Client: The site features an arginine on one of the target's strands, amid tyrosine, isoleucine and leucine side chains. How does my binder meet it?

The target, a BCAM0308 family protein from Oryzomicrobium sp.: MKTHHLPARGPVSAGRHQLWEEKIHDSYRRSAKLRQPAACTGCGAVYRQGRWVRHPDEDAPAGNTLCPACLRLRDHFPAGYVILHGADLGARRGELLRLIRHEEAGRNGKGGDGSAQARVMAIEEGEGEWLVTTTDTHLARRIGEALHRTCRGTLDFRYSPGRNLLRVHWTA

My starting minibinder: QDEPLSESDREFMAVMLRFLERRFRSSSLFENSYFRSQIEMARRRPADPESSSSEAIFEAIRLFRRFVFEYQDRRRRQ

This is the structural model for those sequences.
């Protein structure tokens, strides 16, 4: 009954109905059925105990697959979209970039190794607007929350669970 | 699921289209007639009273991926 949530190449996927999409929420998140040892050829993350974790280079197994974050980077298919809107973004550029990179870095030690999957894909700076794309919905949420804590403004989240997609809209 | 477009949805679509234009402004794909027609159709979508929020958002995302994917394929051949 099940098919995968693959990016469509035509007007309509040849896959299954909406029920298929509801049950397969993220084709980029691999199950525990990965052949092990599993290590990412793109970033060196290693799959352990159901999670992709950062691994020291000298102890890392040889890469044999792509982790979900590297797959999204390869396919240019973000999970998170953060829109910043404001008249003074340029004046605050350094502060905003540091905030975004701080959230991306997270706790890259032990407790924060979900951060192997939490990467900023692009930061597009326009006049009065920025678009930040991420491989992970939780990173997009954290960026929005950090903006809200640091800066006065309004914050809106829109989550699409069937597609593992989060839109964050922050207006100064 | 067939919700009308919100202001947040409209802004997201507009930003995605501006993002596409900025990214491909110097590319030969930017002058491509198929690319231009797809962008124009997407720009008009928010004004369509029959647009649903989910369809409009997904179309904007698909358009981004389609052009990025085609650009990568062309680079591989060269």
């Amino acid at each position: 009954m099940k098919t995968h949530h693959l990016p469509a190449r035509g007007p309509v996927s040849a896959g299954r109905h909406q029920l298929w999409e509801e049950k397969i929420h993220d084709s980029y998140r691999r199950s525990a059925k990965l052949r092990q040892p599993a290590a990412c050829t793109g970033c060196g993350a290693v799959y352990r105990q159901g999670r992709w974790v950062r691994h020291p280079d000298e102890d890392a197994p040889a890469g044999n697959t792509l982790c979900p974050a590297c797959l999204r980077l390869r396919d240019h298919f973000p999970a998170g979209y953060v829109i910043l809107h404001g008249a003074d973004l340029g004046a605050r550029r350094g502060e905003l970039l540091r905030l975004i990179r701080h959230e991306e870095a997270g706790r890259n030690g032990k407790g924060g190794d979900g951060s192997a999957q939490a990467r900023v894909m692009a930061i597009e700076e326009g006049e009065g607007e920025w678009l930040v794309t991420t491989t992970d919905t939780h990173l997009a949420r954290r960026i929005g929350e950090a903006l809200h804590r640091t800066c006065r403004g309004t914050l809106d989240f829109r989550y699409s669970p069937g597609r593992n997609l989060l839109r964050v809209h922050w207006t100064a | 699921q067939d919700e009308p477009l919100s202001e947040s949805d409209r802004e997201f679509m507009a930003v995605m289209l501006r993002f596409l234009e900025r990214r491909f402004r110097s590319s030969s794909l930017f002058e491509n007639s198929y690319f231009r027609s797809q962008i124009e159709m997407a720009r008009r979508r928010p004004a369509d009273p029959e647009s649903s929020s989910s369809e409009a958002i997904f179309e904007a995302i698909r358009l981004f991926r389609r052009f990025v994917f085609e650009y990568q394929d062309r680079r591989r051949r060269q």

Consultant: That is the target's Arg167, which forms a salt bridge with binder Asp9. Your first and third helices make the contacts. Nothing here has been made or assayed, so all structures and outcomes are predictions.

Client: What does D9Q do?

Consultant: It ranks far worse, with no reliable pose. Glutamine can hydrogen-bond but lacks the charge that pairs with the target's Arg167, suggesting that this salt bridge anchors helix 1.

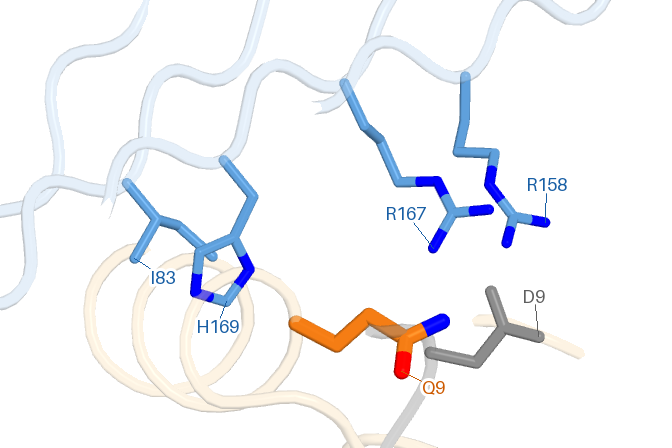
D9Q overlaid on the earlier pose near target Arg167, with old side chains gray, new ones orange and target residues blue. These views use one predicted model apiece and draw its polar contacts as dashes; the discussion ignores those that don't recur across predictions.

Client: And F12T with F64Q?

Consultant: The modelled interaction gets much weaker, and the binder's placement becomes uncertain. Binder Phe12 covers target Tyr81, Ile83 and Arg167, while Phe64 only grazes target His76. Small, polar threonine is the likelier culprit, though the mutations aren't separated.

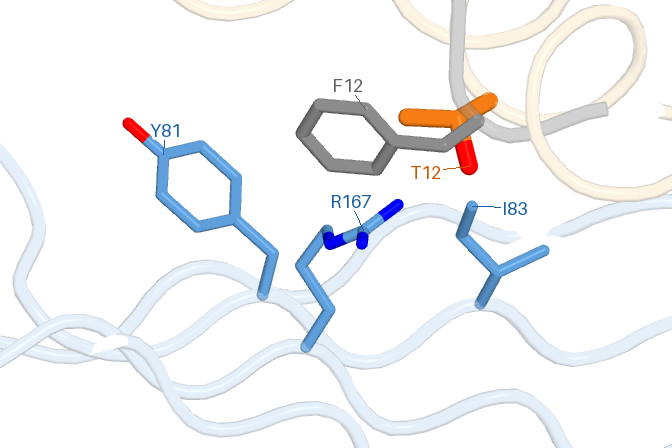
F12T overlaid on the earlier pose by target Tyr81, Ile83 and Arg167.

Client: How about D9Y, R22Y and R65Q?

Consultant: That mutant ranks worse. It docks differently, and none of the new side chains keeps a steady contact. Gone are the bridge to target Arg167, binder Arg65's packing against target Phe77, and binder Arg22's light touch near target Glu129.

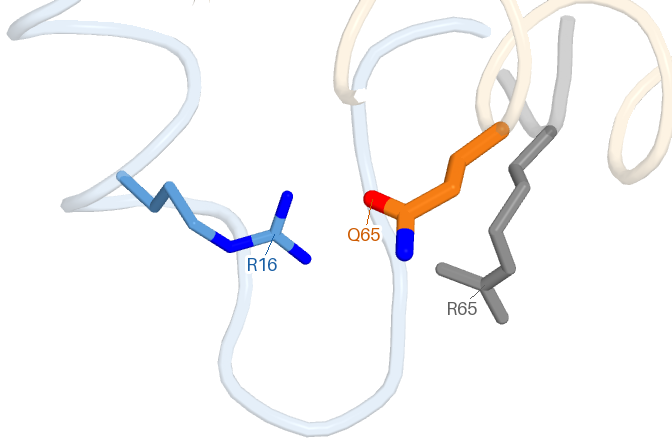
R65Q near target Arg16, with the old binder overlaid on the new pose.

Client: S6L, D9L and F12R?

Consultant: Far worse, without a dependable pose. The binder's loop residue Ser6 only brushes target Arg158. The other mutations remove an acid and an aromatic ring beside target Arg167 and add a positive charge, plausibly turning attraction into repulsion.

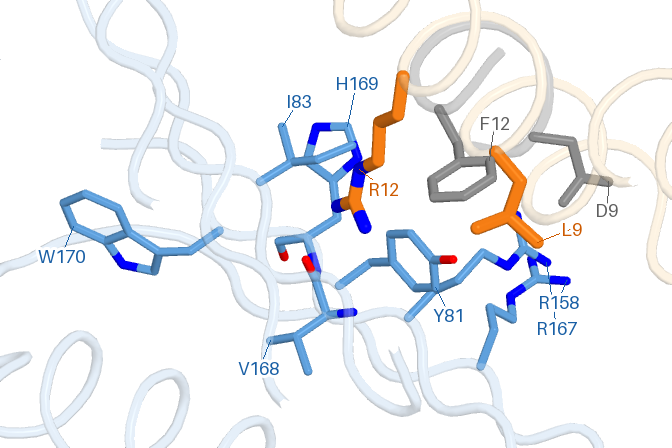
F12R and D9L overlaid on the earlier pose near target Tyr81, Ile83 and Arg167.

Client: What about V15P with R18N?

Consultant: The modelled interaction weakens. In a different pose, binder residue 15 moves from target Ile83 to Arg167, and residue 18 loses its salt bridge to target Glu129. Proline may also distort helix 1.

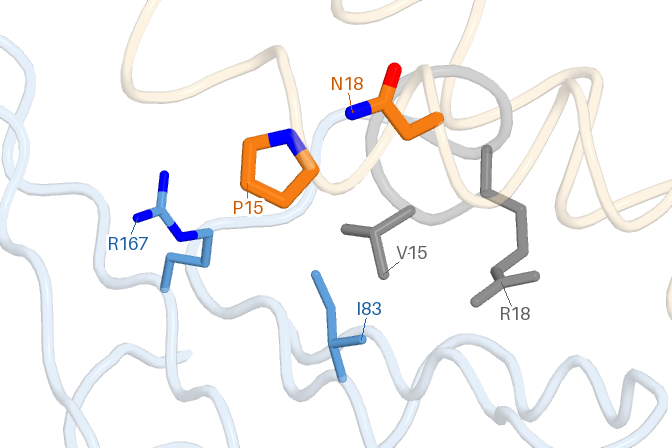
V15P and R18N with target Ile83 and Arg167, the old binder overlaid on the new pose.

Client: F19H, I57L and F58E?

Consultant: These rank far worse and leave the pose unresolved. Binder Phe19 rests on target Glu124 and Leu131, Ile57 on target Arg167, and Phe58 on target Arg163. Polar histidine may suit the leucine poorly, but all three contacts are altered at once.

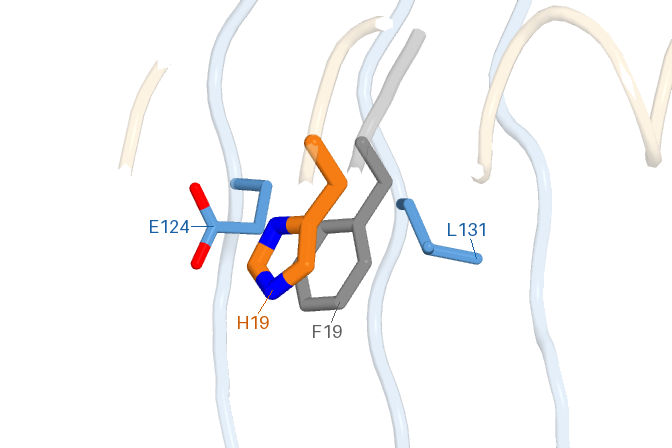
F19H overlaid on the earlier pose beside target Glu124 and Leu131.

Client: And R62D plus F69R?

Consultant: This pair ranks better and becomes the incumbent. Neither helix 3 position had a steady contact. After a shift in pose, binder Asp62 lies against target Trp20, and Arg69 skims target Asp75 and His76. The charges may fit their surroundings better, though neither mutation can be credited alone.

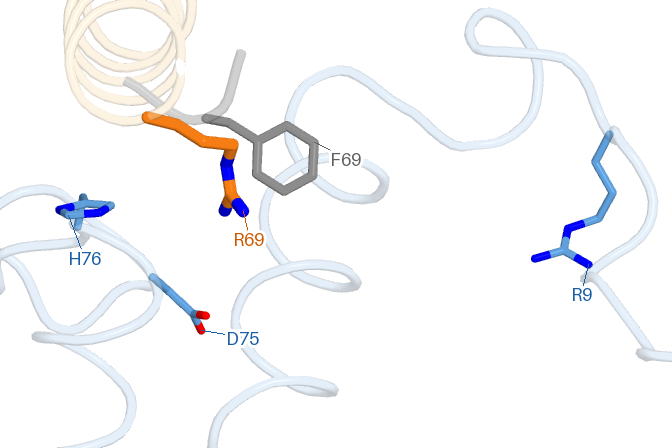
F69R with target Arg9, Asp75 and His76.

Client: D9E and F19K, on that design?

Consultant: The modelled interaction is much weaker, and no convincing pose emerges. Glutamate keeps the charge facing target Arg167 but changes its reach. Binder Phe19 now spreads across target Glu124 to Gly126 and Glu129 to Leu131, a surface that lysine probably cannot cover like a flat ring, despite the acids there.

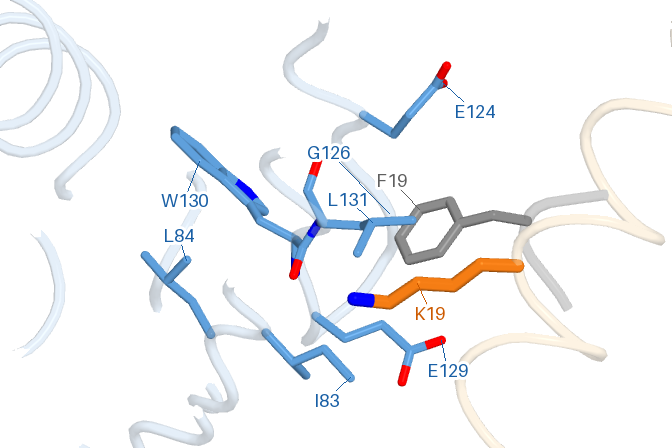
F19K overlaid on the earlier pose among target Glu124, Glu129, Trp130 and Leu131.

Client: What happens with F58G?

Consultant: It ranks better and takes over as incumbent. Binder Phe58 pressed against target Ser160, Arg163 and Leu165, whereas glycine hardly reaches Arg163. Elsewhere, binder Arg22 gains target Gly126, while binder Glu11 and Phe64 lose their packing on target His85 and Leu131, respectively. Perhaps the ring crowded helix 3, but the contacts alone don't explain the gain.

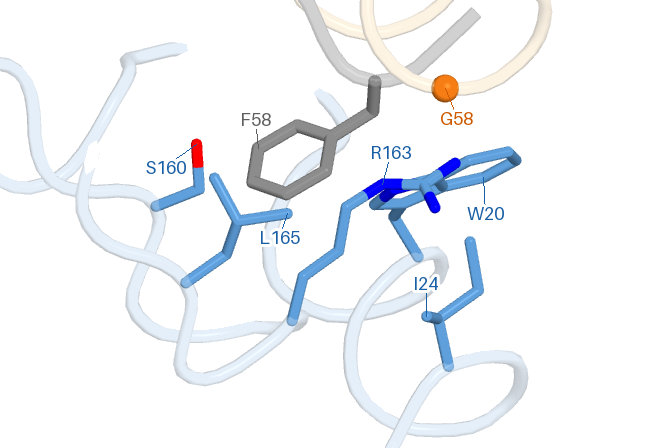
F58G near target Ser160, Arg163 and Leu165.

Client: And F67L?

Consultant: The ranking is essentially unchanged, so the incumbent stays. Neither side chain holds a contact with the target. Some contacts lapse elsewhere, including binder Ile61 with target Phe77 and binder Arg65's hydrogen bond to the target's Asp75 backbone, apparently at little cost.

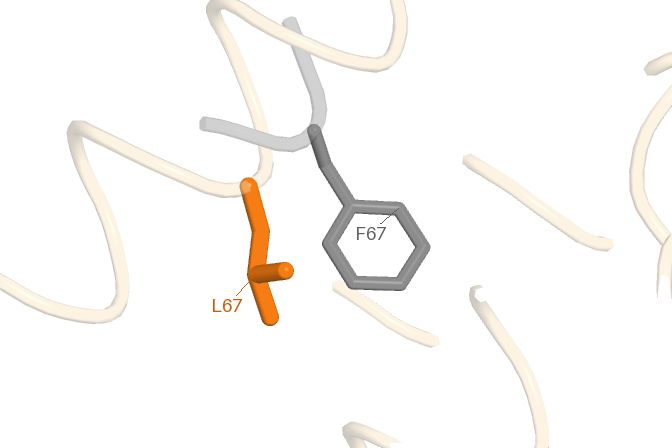
F67L, with no target residue near enough to draw.

Client: E11R with F12Q?

Consultant: That mutant ranks far worse, with no trustworthy pose. Binder Glu11 lay against target His169, and Phe12 over target Tyr81, Ile83 and Arg167. Glutamine presumably covers that patch poorly, as threonine and arginine would, although the charge reversal at 11 could contribute.

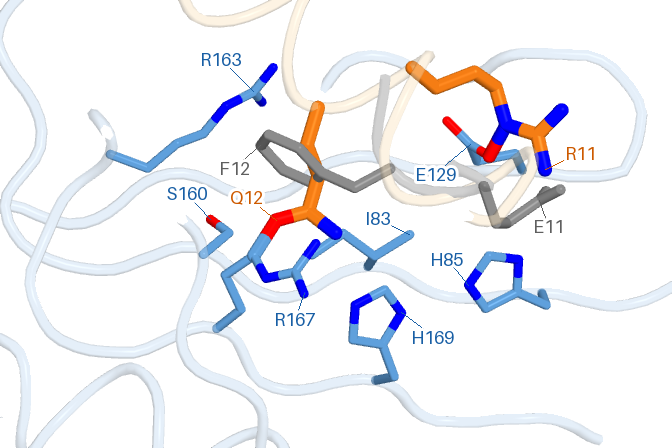
F12Q and E11R near target Ile83, His85, Arg167 and His169.

Client: What of E55Y and V68H?

Consultant: The modelled interaction gets stronger, making this the incumbent. Binder residue 55, previously without steady contact, now brushes target Arg16 and His17. Residue 68 trades packing on target His76 for light contact with His76 and Glu124. Binder Met16 gains target Leu131, while binder Arg22 and Arg65 lose contacts. These mixed changes offer no clear cause.

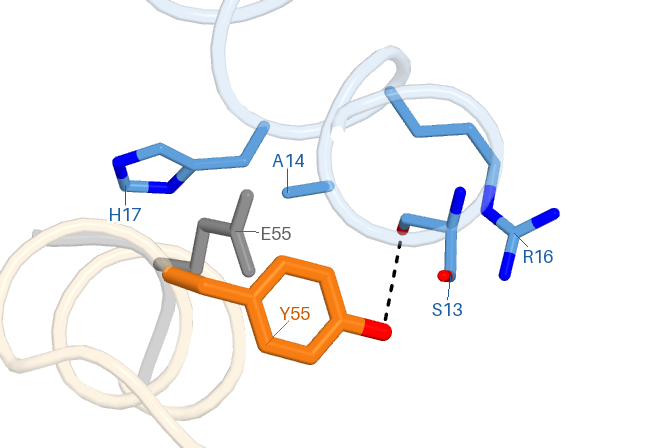
E55Y near target Arg16 and His17, with the old binder overlaid on the new pose.

Client: E11D, A60I and Q72E?

Consultant: Together they rank better, and all carry forward. Binder Glu11 hydrogen-bonded to target His85 but sat near target Glu129, a like charge. The shorter aspartate avoids that pairing and bonds to both His85 and His169. Binder residue 60 has no steady contact either way, and 72 leaves target His76. Asp11 is thus the likeliest contributor, though it isn't isolated.

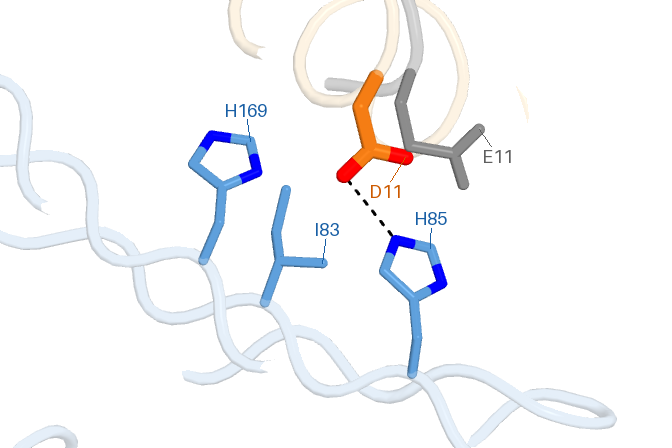
E11D with target Ile83, His85 and His169.

Client: V15A and G58E?

Consultant: The modelled interaction gets weaker. Binder Val15 spans target Ile83 and Glu129, but alanine reaches only Ile83. Binder Glu58, like glycine, scarcely touches target Arg163 and forms no salt bridge. The pose shifts, and binder Asp11 loses both histidine hydrogen bonds, so either mutation may be unseating helix 1.

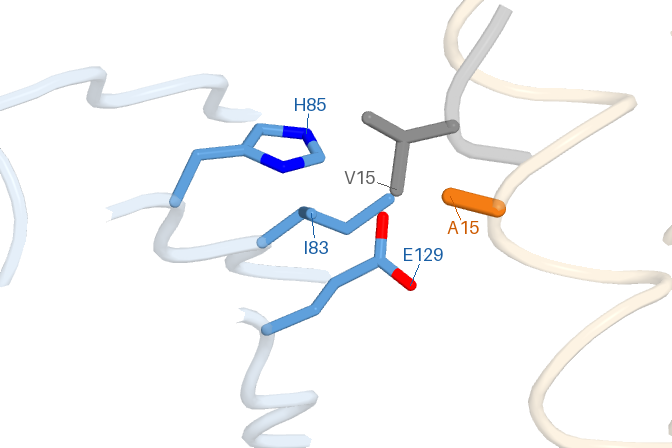
V15A beside target Ile83, His85 and Glu129.

Client: And Y34M with R66M?

Consultant: It ranks about level, and the incumbent stands. These binder positions, in helices 2 and 3, have no steady target contact before or after. Binder Arg18 gains packing against target Glu129, with no evident benefit.

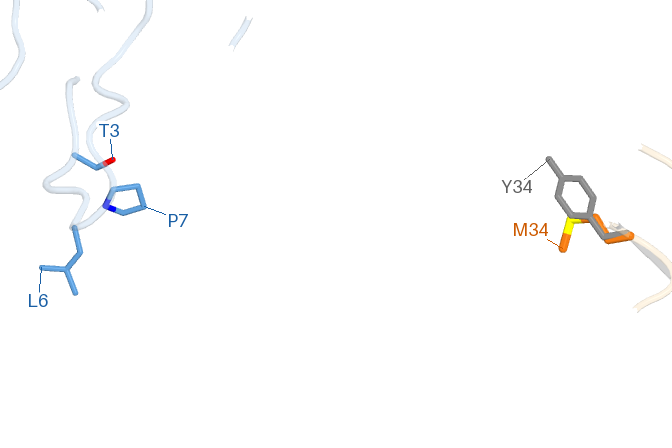
Y34M with target Thr3, Leu6 and Pro7.

Client: Which design comes out best, and what does this target want?

Consultant: The one carrying E11D, E55Y, F58G, A60I, R62D, V68H, F69R and Q72E. It ranks far better than the start, with a confidently predicted interface.

Its sequence: QDEPLSESDRDFMAVMLRFLERRFRSSSLFENSYFRSQIEMARRRPADPESSSSYAIGEIIDLFRRFHREYEDRRRRQ

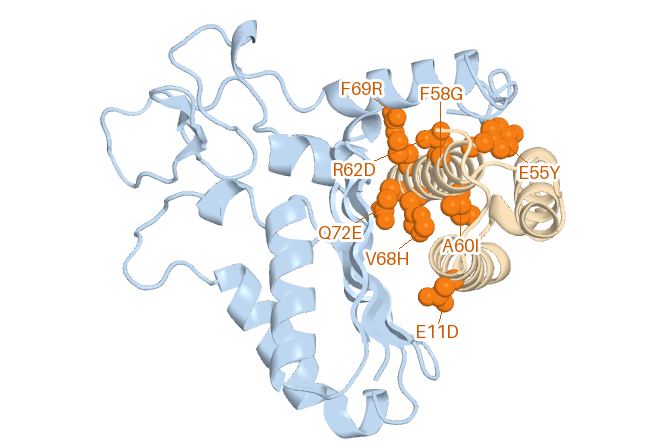
The final complex, with the target pale blue, the binder pale orange and mutated side chains as orange spheres.

Consultant: The predictions favor a helix 1 with hydrophobic side chains on the target's strands: Phe12 over Tyr81, Ile83 and Arg167, Val15 on Ile83, and Met16 and Phe19 on Leu131. Matched polar residues surround them. Binder Asp9 pairs with target Arg167, and binder Asp11 with target His85 and His169. Binder Arg18 bridges to target Glu129, and binder Arg22 and Arg23 to target Glu124.

On helix 3, they favor glycine at 58 and aliphatic side chains at 57 and 61, against target Arg167 and Leu165. Binder Asp62 ends up bridging to target Arg163, despite lying near target Glu21, while binder Arg65, His68 and Arg69 gather around target His76.

They argue against removing the charge at binder position 9, putting polar residues at 12 or 19, using proline or alanine at 15, and restoring the ring at 58. Only D9Q and F58G test these points singly, so the rest remain less certain.